# Changing a minibinder against a carboxymuconolactone decarboxylase family protein

The surface covered in this study belongs to a bacterial protein of the carboxymuconolactone decarboxylase family. It consists mostly of helices, bordered by a proline-rich loop, and mixes aromatic and aliphatic side chains with charged ones. Nothing was measured in a lab: every structure and outcome here is a computed prediction.

The target: MQERFAFKAVAPEGLGALGQLEAYVRRCGLEPSLLELVKLRASQINGCAYCIDMHTKDARARGETEQRLYALSVWRETPFFTERERAALAWTEAVTEVGRSRVPDDVYHWARQHFGEKELVDLTLAIVAINGWNRLAISFREVPGTYQPPAAGHRRDGEAGAEATRA

The starting binder, 86 residues long: MKIEIDYSKFSMGQIQYITVALDLAEQAIEQGLEPDDEELEDEDAEDLEDYAREIAWAYEDGDKDAEKIAKKALKLVKKAKKLGLI

Structure prediction before any mutation:
């Protein structure tokens, strides 16, 4: 598997525009742990291997558990997620599949029990952004596996836990 | 003011962190903040990406010193210009 061409280099302004939406999403006030679940669930639905690899690694680096990640694709059948997380996951599925789901009223009303108006628009923009990244990665064959999250906790934030890193 | 970046050197994940730091720098410029005169030494493009991630995670984690984060973002832009990345 290899990229179809160097797509990030040939359309930098367009990639920058999607990047600016991503930057807004990351500063909009929704909690990072929720956003990682949302991004991962959308990536599972779209079948984006690069984004699944990236967001599972990022979620784990920020303290997410393996068990919650393993069960995310079947979240309805588990008690592992809060009601706010479950409402966001239902919204993520409906919006990702918007052409089929038409985002039905019961999913909307559930979302409004846990998200204010601005939060729900921001959540929707987060879903739009990850769907954009999914489509670019899939369409142009971005290769998964090489992404590494920041190692800031062990080497950059303090000397405690500095380690025998030679292995 | 818009800051262009050469994304050819970055993975999609790295682009997301760098874009956060650039967005913070653009907002700082609009607010009239100036970078500290201290430069990032011994940084190459890969080290700059790590610095951008530190800025982004500090911001996302709710670090209350927003002006310090913004000034770090301005310092990153200054170094990126020296490296020819923007």
């Amino acid at each position: 598997m290899q990229e179809r061409f160097a797509f990030k280099a040939v359309a930098p302004e367009g990639l920058g525009a999607l990047g600016q939406l991503e930057a807004y999403v990351r500063r909009c006030g929704l909690e990072p742990s929720l956003l990682e679940l949302v991004k991962l669930r959308a990536s599972q639905i779209n079948g984006c291997a690069y984004c699944i690899d990236m967001h599972t690694k990022d979620a784990r680096a920020r303290g997410e558990t393996e068990q919650r990640l393993y069960a995310l694709s079947v979240w309805r059948e588990t008690p592992f997620f809060t009601e706010r997380e479950r409402a966001a996951l239902a919204w993520t599925e409906a919006v990702t599949e918007v052409g089929r789901s038409r985002v039905p009223d019961d999913v909307y009303h559930w979302a409004r029990q846990h998200f204010g108006e601005k939060e729900l628009v921001d959540l929707t923009l987060a879903i739009v952004a990850i769907n954009g990244w999914n489509r670019l990665a899939i369409s142009f064959r971005e290769v998964p596996g090489t992404y590494q999250p920041p190692a800031a906790g062990h080497r950059r934030d303090g000397e405690a836990g500095a380690e025998a890193t030679r292995a | 003011m818009k800051i262009e970046i050469d994304y050819s050197k970055f993975s999609m994940g790295q682009i997301q962190y760098i874009t956060v730091a650039l967005d913070l720098a653009e907002q700082a410029i609009e607010q009239g903040l100036e970078p500290d005169d201290e430069e990032l030494e011994d940084e190459d493009a890969e080290d700059l990406e790590d610095y951008a991630r530190e800025i982004a995670w500090a911001y996302e984690d709710g670090d209350k010193d927003a002006e310090k984060i913004a000034k770090k973002a301005l310092k990153l832009v200054k170094k990126a210009k020296k490296l020819g990345l923007i």

A script chose the changes, and each trial was compared with the best design so far, called the working design. At first this was the starting binder, which could not be placed reliably on the target.

## Trial 1: Q16F+Y17F

On this prediction, Q16F+Y17F would make binding weaker. The changes removed an amide and a hydroxyl from the binder's first helix. Neither version had a dependable placement, so no contact explained the drop, and the pair was discarded.

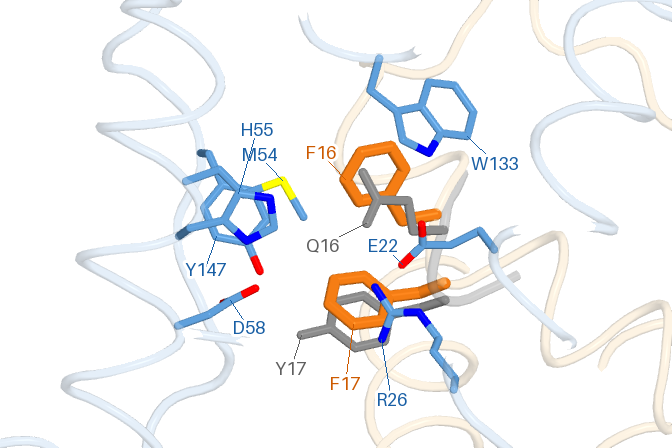
Q16F+Y17F near target E22, R26, D58 and W133, with old side chains gray, new ones orange and target residues blue. Here and below, any dashes link polar atoms that lie close in one sampled model; the text counts only contacts that most of the models share.

## Trial 2: Y59F

With Y59F applied, binding was expected to stay about flat. This second-helix position lost its hydroxyl but kept its ring. The binder's placement remained uncertain, and the tyrosine stayed.

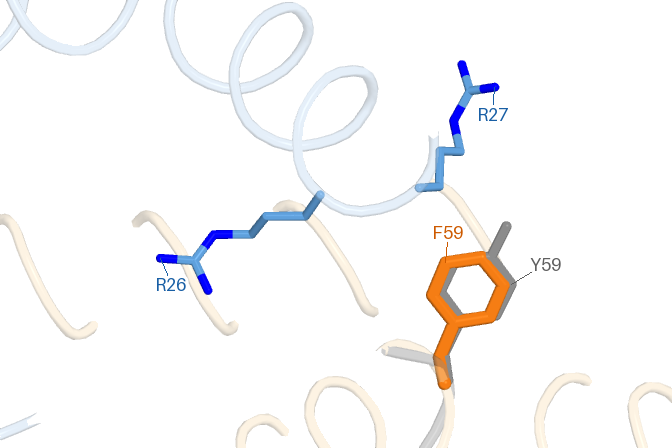
Y59F with target R26 and R27.

## Trial 3: D50E+E60D

What happened to predicted binding with D50E+E60D was that it hardly moved. One acidic side chain in the second helix grew and another shrank, preserving the charge. There was still no trustworthy interface, and neither change was kept.

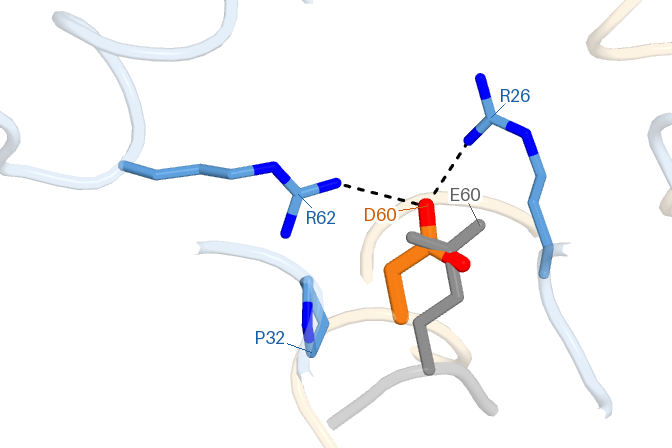
E60D with target R26, P32 and R62.

## Trial 4: D23P+Q27F

Under D23P+Q27F, computed affinity went down. Both positions lay in the first helix, which proline may have disrupted because it lacks a backbone NH for hydrogen bonding. With paired changes and no settled placement, that remained a guess. Both were dropped.

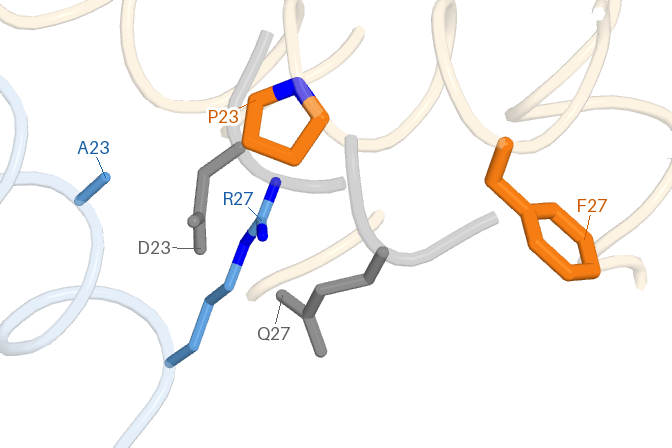
D23P+Q27F with target A23 and R27.

## Trial 5: Y7F+Y59W

Relative to the working design, Y7F+Y59W left the predicted association about the same. Swapping aromatics in the opening loop and second helix did not settle the binder onto the target, so the starting sequence stood.

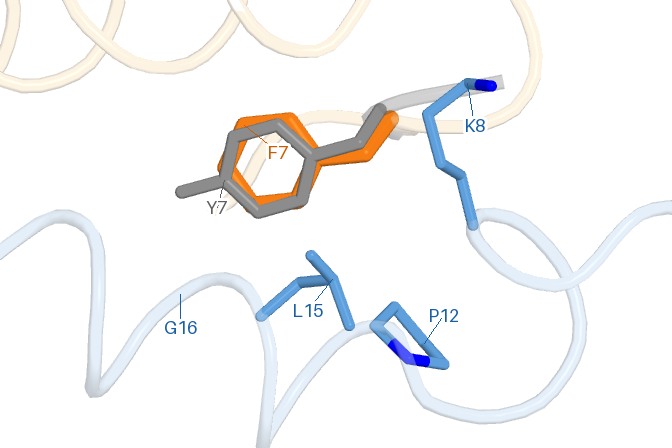
Y7F with target K8, P12, L15 and G16.

## Trial 6: E4K

On this prediction, E4K would make binding stronger. The binder now took up a well-defined position, with K4 in its opening loop forming a salt bridge to target E13. The original glutamate would plausibly have repelled that acid. E4K entered the working design.

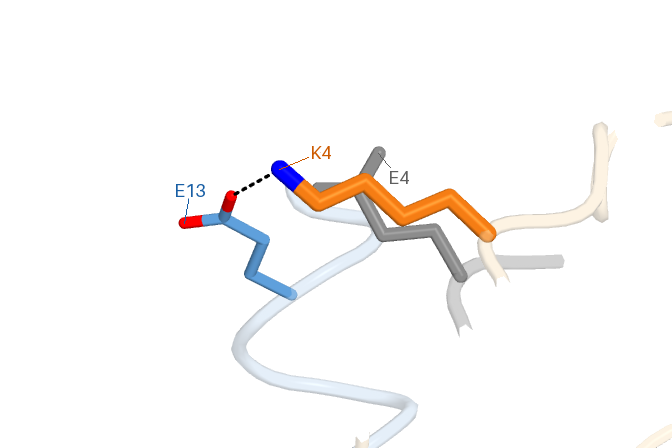
E4K with target E13.

## Trial 7: M12E+E54K

With M12E+E54K applied, modelled binding went down. Binder M12, in the first helix, had nestled against target F7, Y50, W133, L136, A137 and E142, while binder E54, in the second, had no consistent partner. Afterward, the placement became unreliable.

Putting a carboxylate into a largely hydrophobic pocket, beside another acid, was the likelier cause, though E54K was not tested separately. Both changes were rejected.

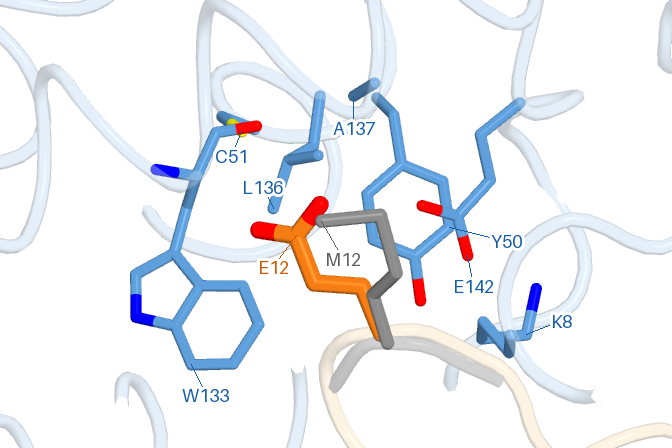
M12E with target Y50, W133, L136, A137 and E142.

## Trial 8: R53Q

What happened to predicted binding with R53Q was that it rose. Binder R53, in the second helix, had hydrogen-bonded to the backbone of target Q148 and rested against P149 and P150. Glutamine kept the proline contacts and bonded to Y147 instead, while the backbone of binder M12 gained a hydrogen bond to target E142.

The shorter, neutral side chain may have let the binder sit more snugly. R53Q was carried forward.

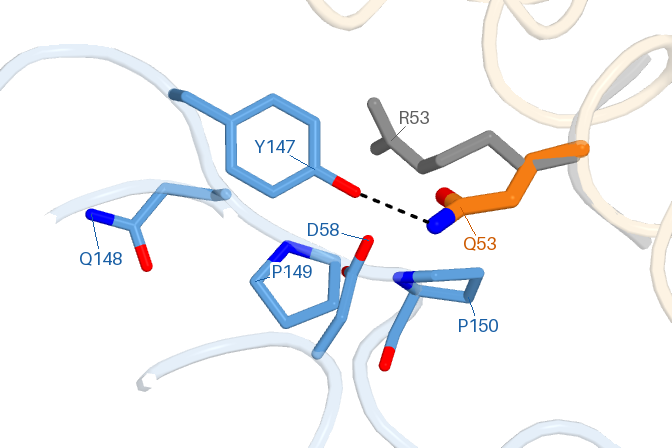
R53Q with target D58, Y147, Q148, P149 and P150.

## Trial 9: E26K

Under E26K, computed affinity fell, and the binder no longer had a clear placement. Binder E26, in the first helix, had made no lasting target contact, so the contacts did not explain the loss. The glutamate stayed.

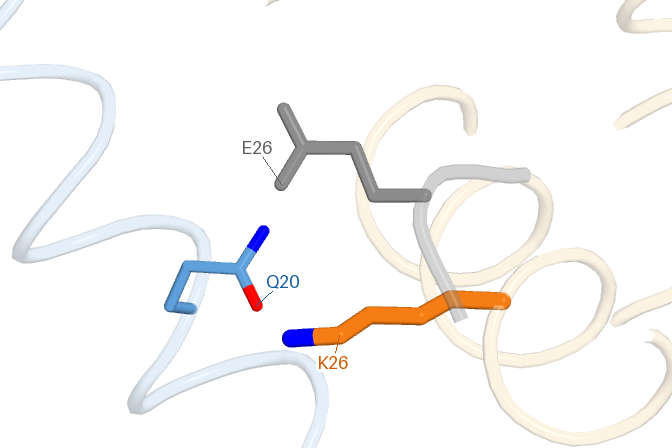
E26K with target Q20.

## Trial 10: Q53D

Relative to the working design, Q53D greatly weakened the predicted association. Binder Q53 had bonded to target Y147 and leaned on P149 and P150, but with aspartate no reliable interface remained.

Unlike glutamine or the earlier arginine, aspartate has a short reach, no hydrogen bond donor and a negative charge, which probably clashed with nearby target D58. Glutamine was retained.

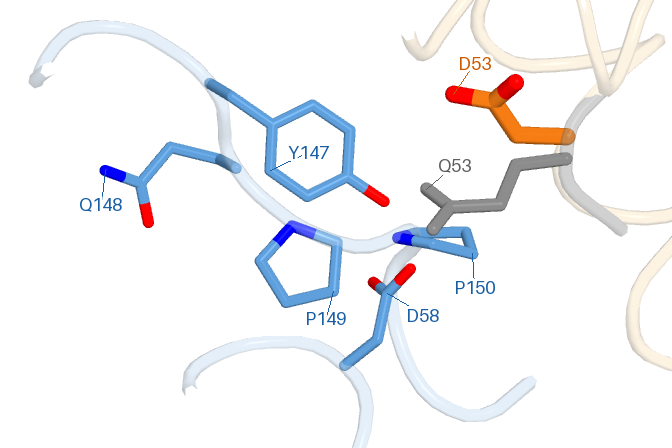
Q53D with target D58, Y147, Q148, P149 and P150.

## Trial 11: M12I+D47S

On this prediction, M12I+D47S would make binding stronger. Like methionine, binder I12 touched target F7, Y50, W133, A137 and E142 and kept the backbone bond to E142. It also reached L136, a contact M12 had made earlier but no longer held. The backbone of binder F10 gained a hydrogen bond to target K8.

Branched, hydrophobic isoleucine may have fitted the pocket better. Binder loop position 47 had no regular partner before or after, but its contribution could not be separated. Both changes were kept.

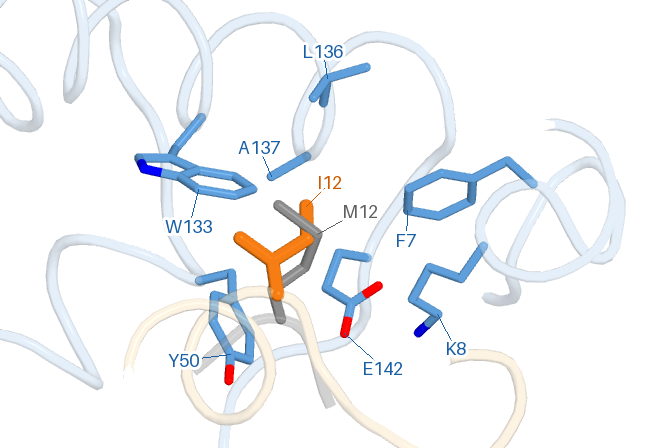
M12I with target F7, Y50, W133, L136, A137 and E142.

## Trial 12: K75R

With K75R applied, binding was expected to stay roughly level. Neither positive side chain at this third-helix position engaged the target consistently, and the change was set aside.

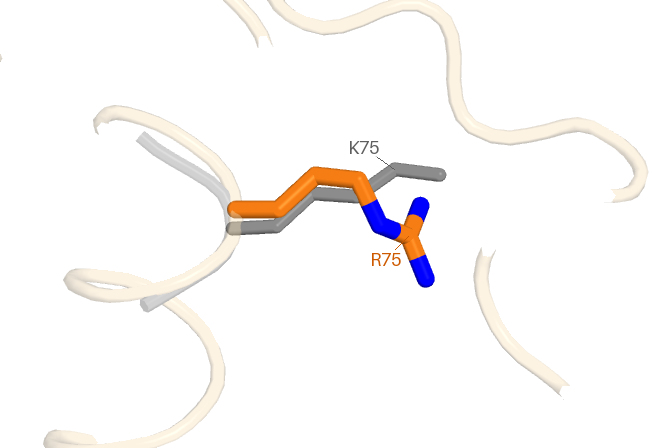
K75R, with no target residue close enough to be drawn.

## Trial 13: I12H+W57H

What happened to predicted binding with I12H+W57H was that it fell steeply. Binder I12 had occupied the hydrophobic pocket, and binder W57, in the second helix, had lain across target D58, A61 and R62. With two histidines, the placement became doubtful.

Histidine is more polar than isoleucine and smaller than tryptophan, so either site, or both, could have suffered. The pair was discarded.

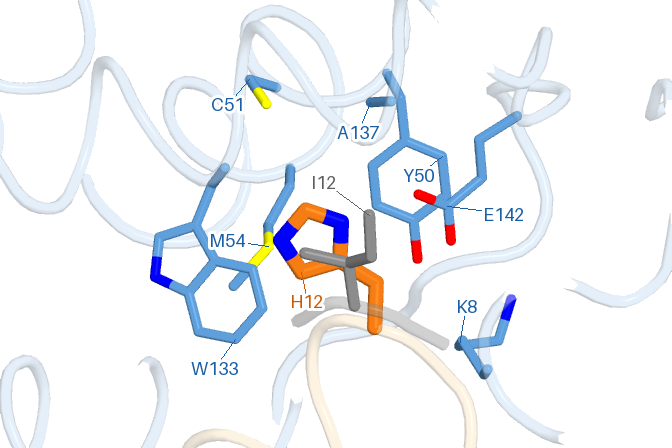
I12H with target Y50, M54, W133, A137 and E142.

## Trial 14: K64E

Under K64E, computed affinity held about steady. This binder loop position had no persistent target contact with either charge, and the working design stayed as it was.

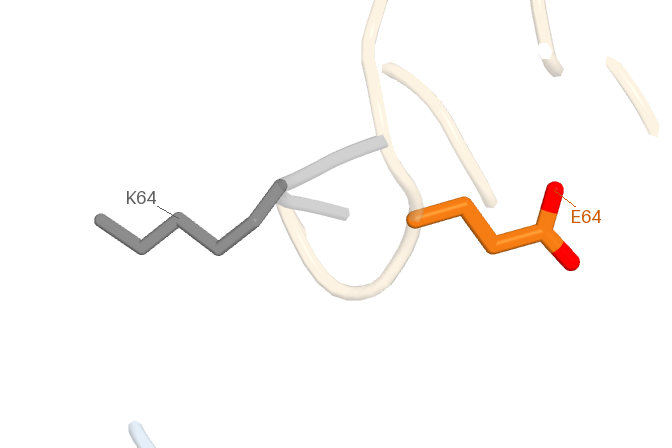
K64E, with the old binder laid onto the new pose and no target residue close enough to be drawn.

## Trial 15: Q14H+K64E

Relative to the working design, Q14H+K64E strengthened the predicted association. Binder Q14, in the first helix, had only grazed target Y50, whereas H14 settled against Y147. Binder Y7 gained contact with target G16, while binder S11 and Y17 lost theirs with Y50 and M54, respectively.

K64E again stayed clear of the target and had done little alone, so the gain probably came from Q14H, perhaps through ring-to-ring contact. Both changes were carried forward.

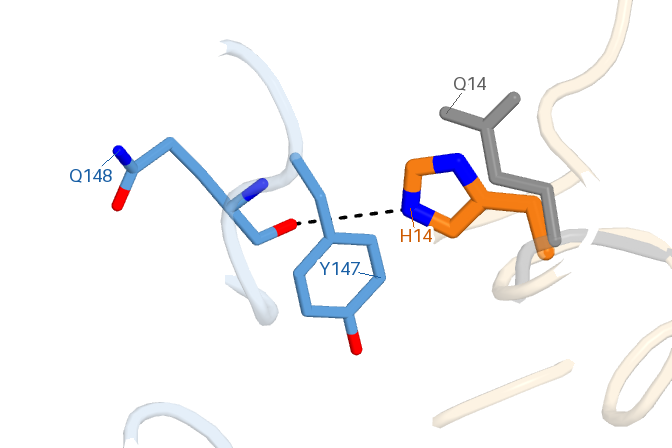
Q14H with target Y147 and Q148.

## Trial 16: A56V+K71R

On this prediction, A56V+K71R would make binding stronger. In the binder's second helix, A56 had lacked a regular partner, and the larger valine just brushed target R26. Position 71, in the third helix, had none before or after.

Elsewhere, binder S11, V20 and Q53 gained contacts with target Y50, E22 and P149, respectively. Binder Y7 lost target G16, and binder Q16 lost E22 and its hydrogen bond to R26. This suggested a small shift in seating, attributable to neither change alone. Both were kept.

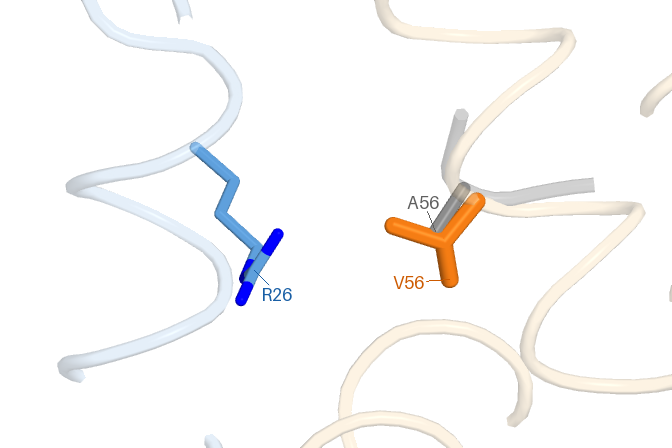
A56V with target R26.

## The resulting design

The best design carried E4K+M12I+Q14H+D47S+R53Q+A56V+K64E+K71R. Its predicted binding was far better than the starting binder's, and its interface was modelled with confidence.

Its sequence: MKIKIDYSKFSIGHIQYITVALDLAEQAIEQGLEPDDEELEDEDAESLEDYAQEIVWAYEDGDEDAEKIARKALKLVKKAKKLGLI

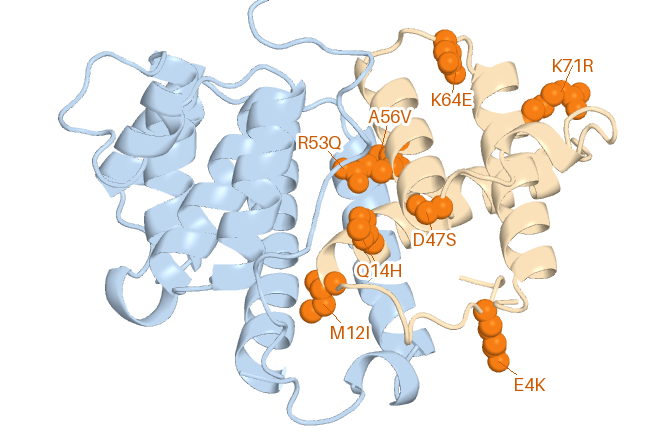
The whole final complex, with the target pale blue, the binder pale orange and side chains that differ from the start as orange spheres.

## What this target wants

The predictions favored a hydrophobic side chain at binder position 12, in the pocket around target F7, Y50, W133, L136 and A137. The best design used isoleucine, while both pairs that put a charged or polar residue there fared worse. Lysine was favored at binder position 4, opposite target E13.

Along the target's Y147–P150 loop, the predictions favored histidine at binder position 14 and neutral glutamine at 53, which finally bonded to both Y147 and D58. The broad ring of binder W57 spanned the loop's prolines and target D58, A61 and R62.

Binder acids met the target's arginines in the final model: D23 paired with R27, E60 with R26 and R62, and D61 with R62. Binder Y17 hydrogen-bonded to target D58. These roles, like that of W57, were never tested by single changes.

The clearest changes to avoid, on these predictions, were aspartate at binder position 53, the I12H+W57H pair and, for reasons the contacts did not reveal, lysine at binder position 26.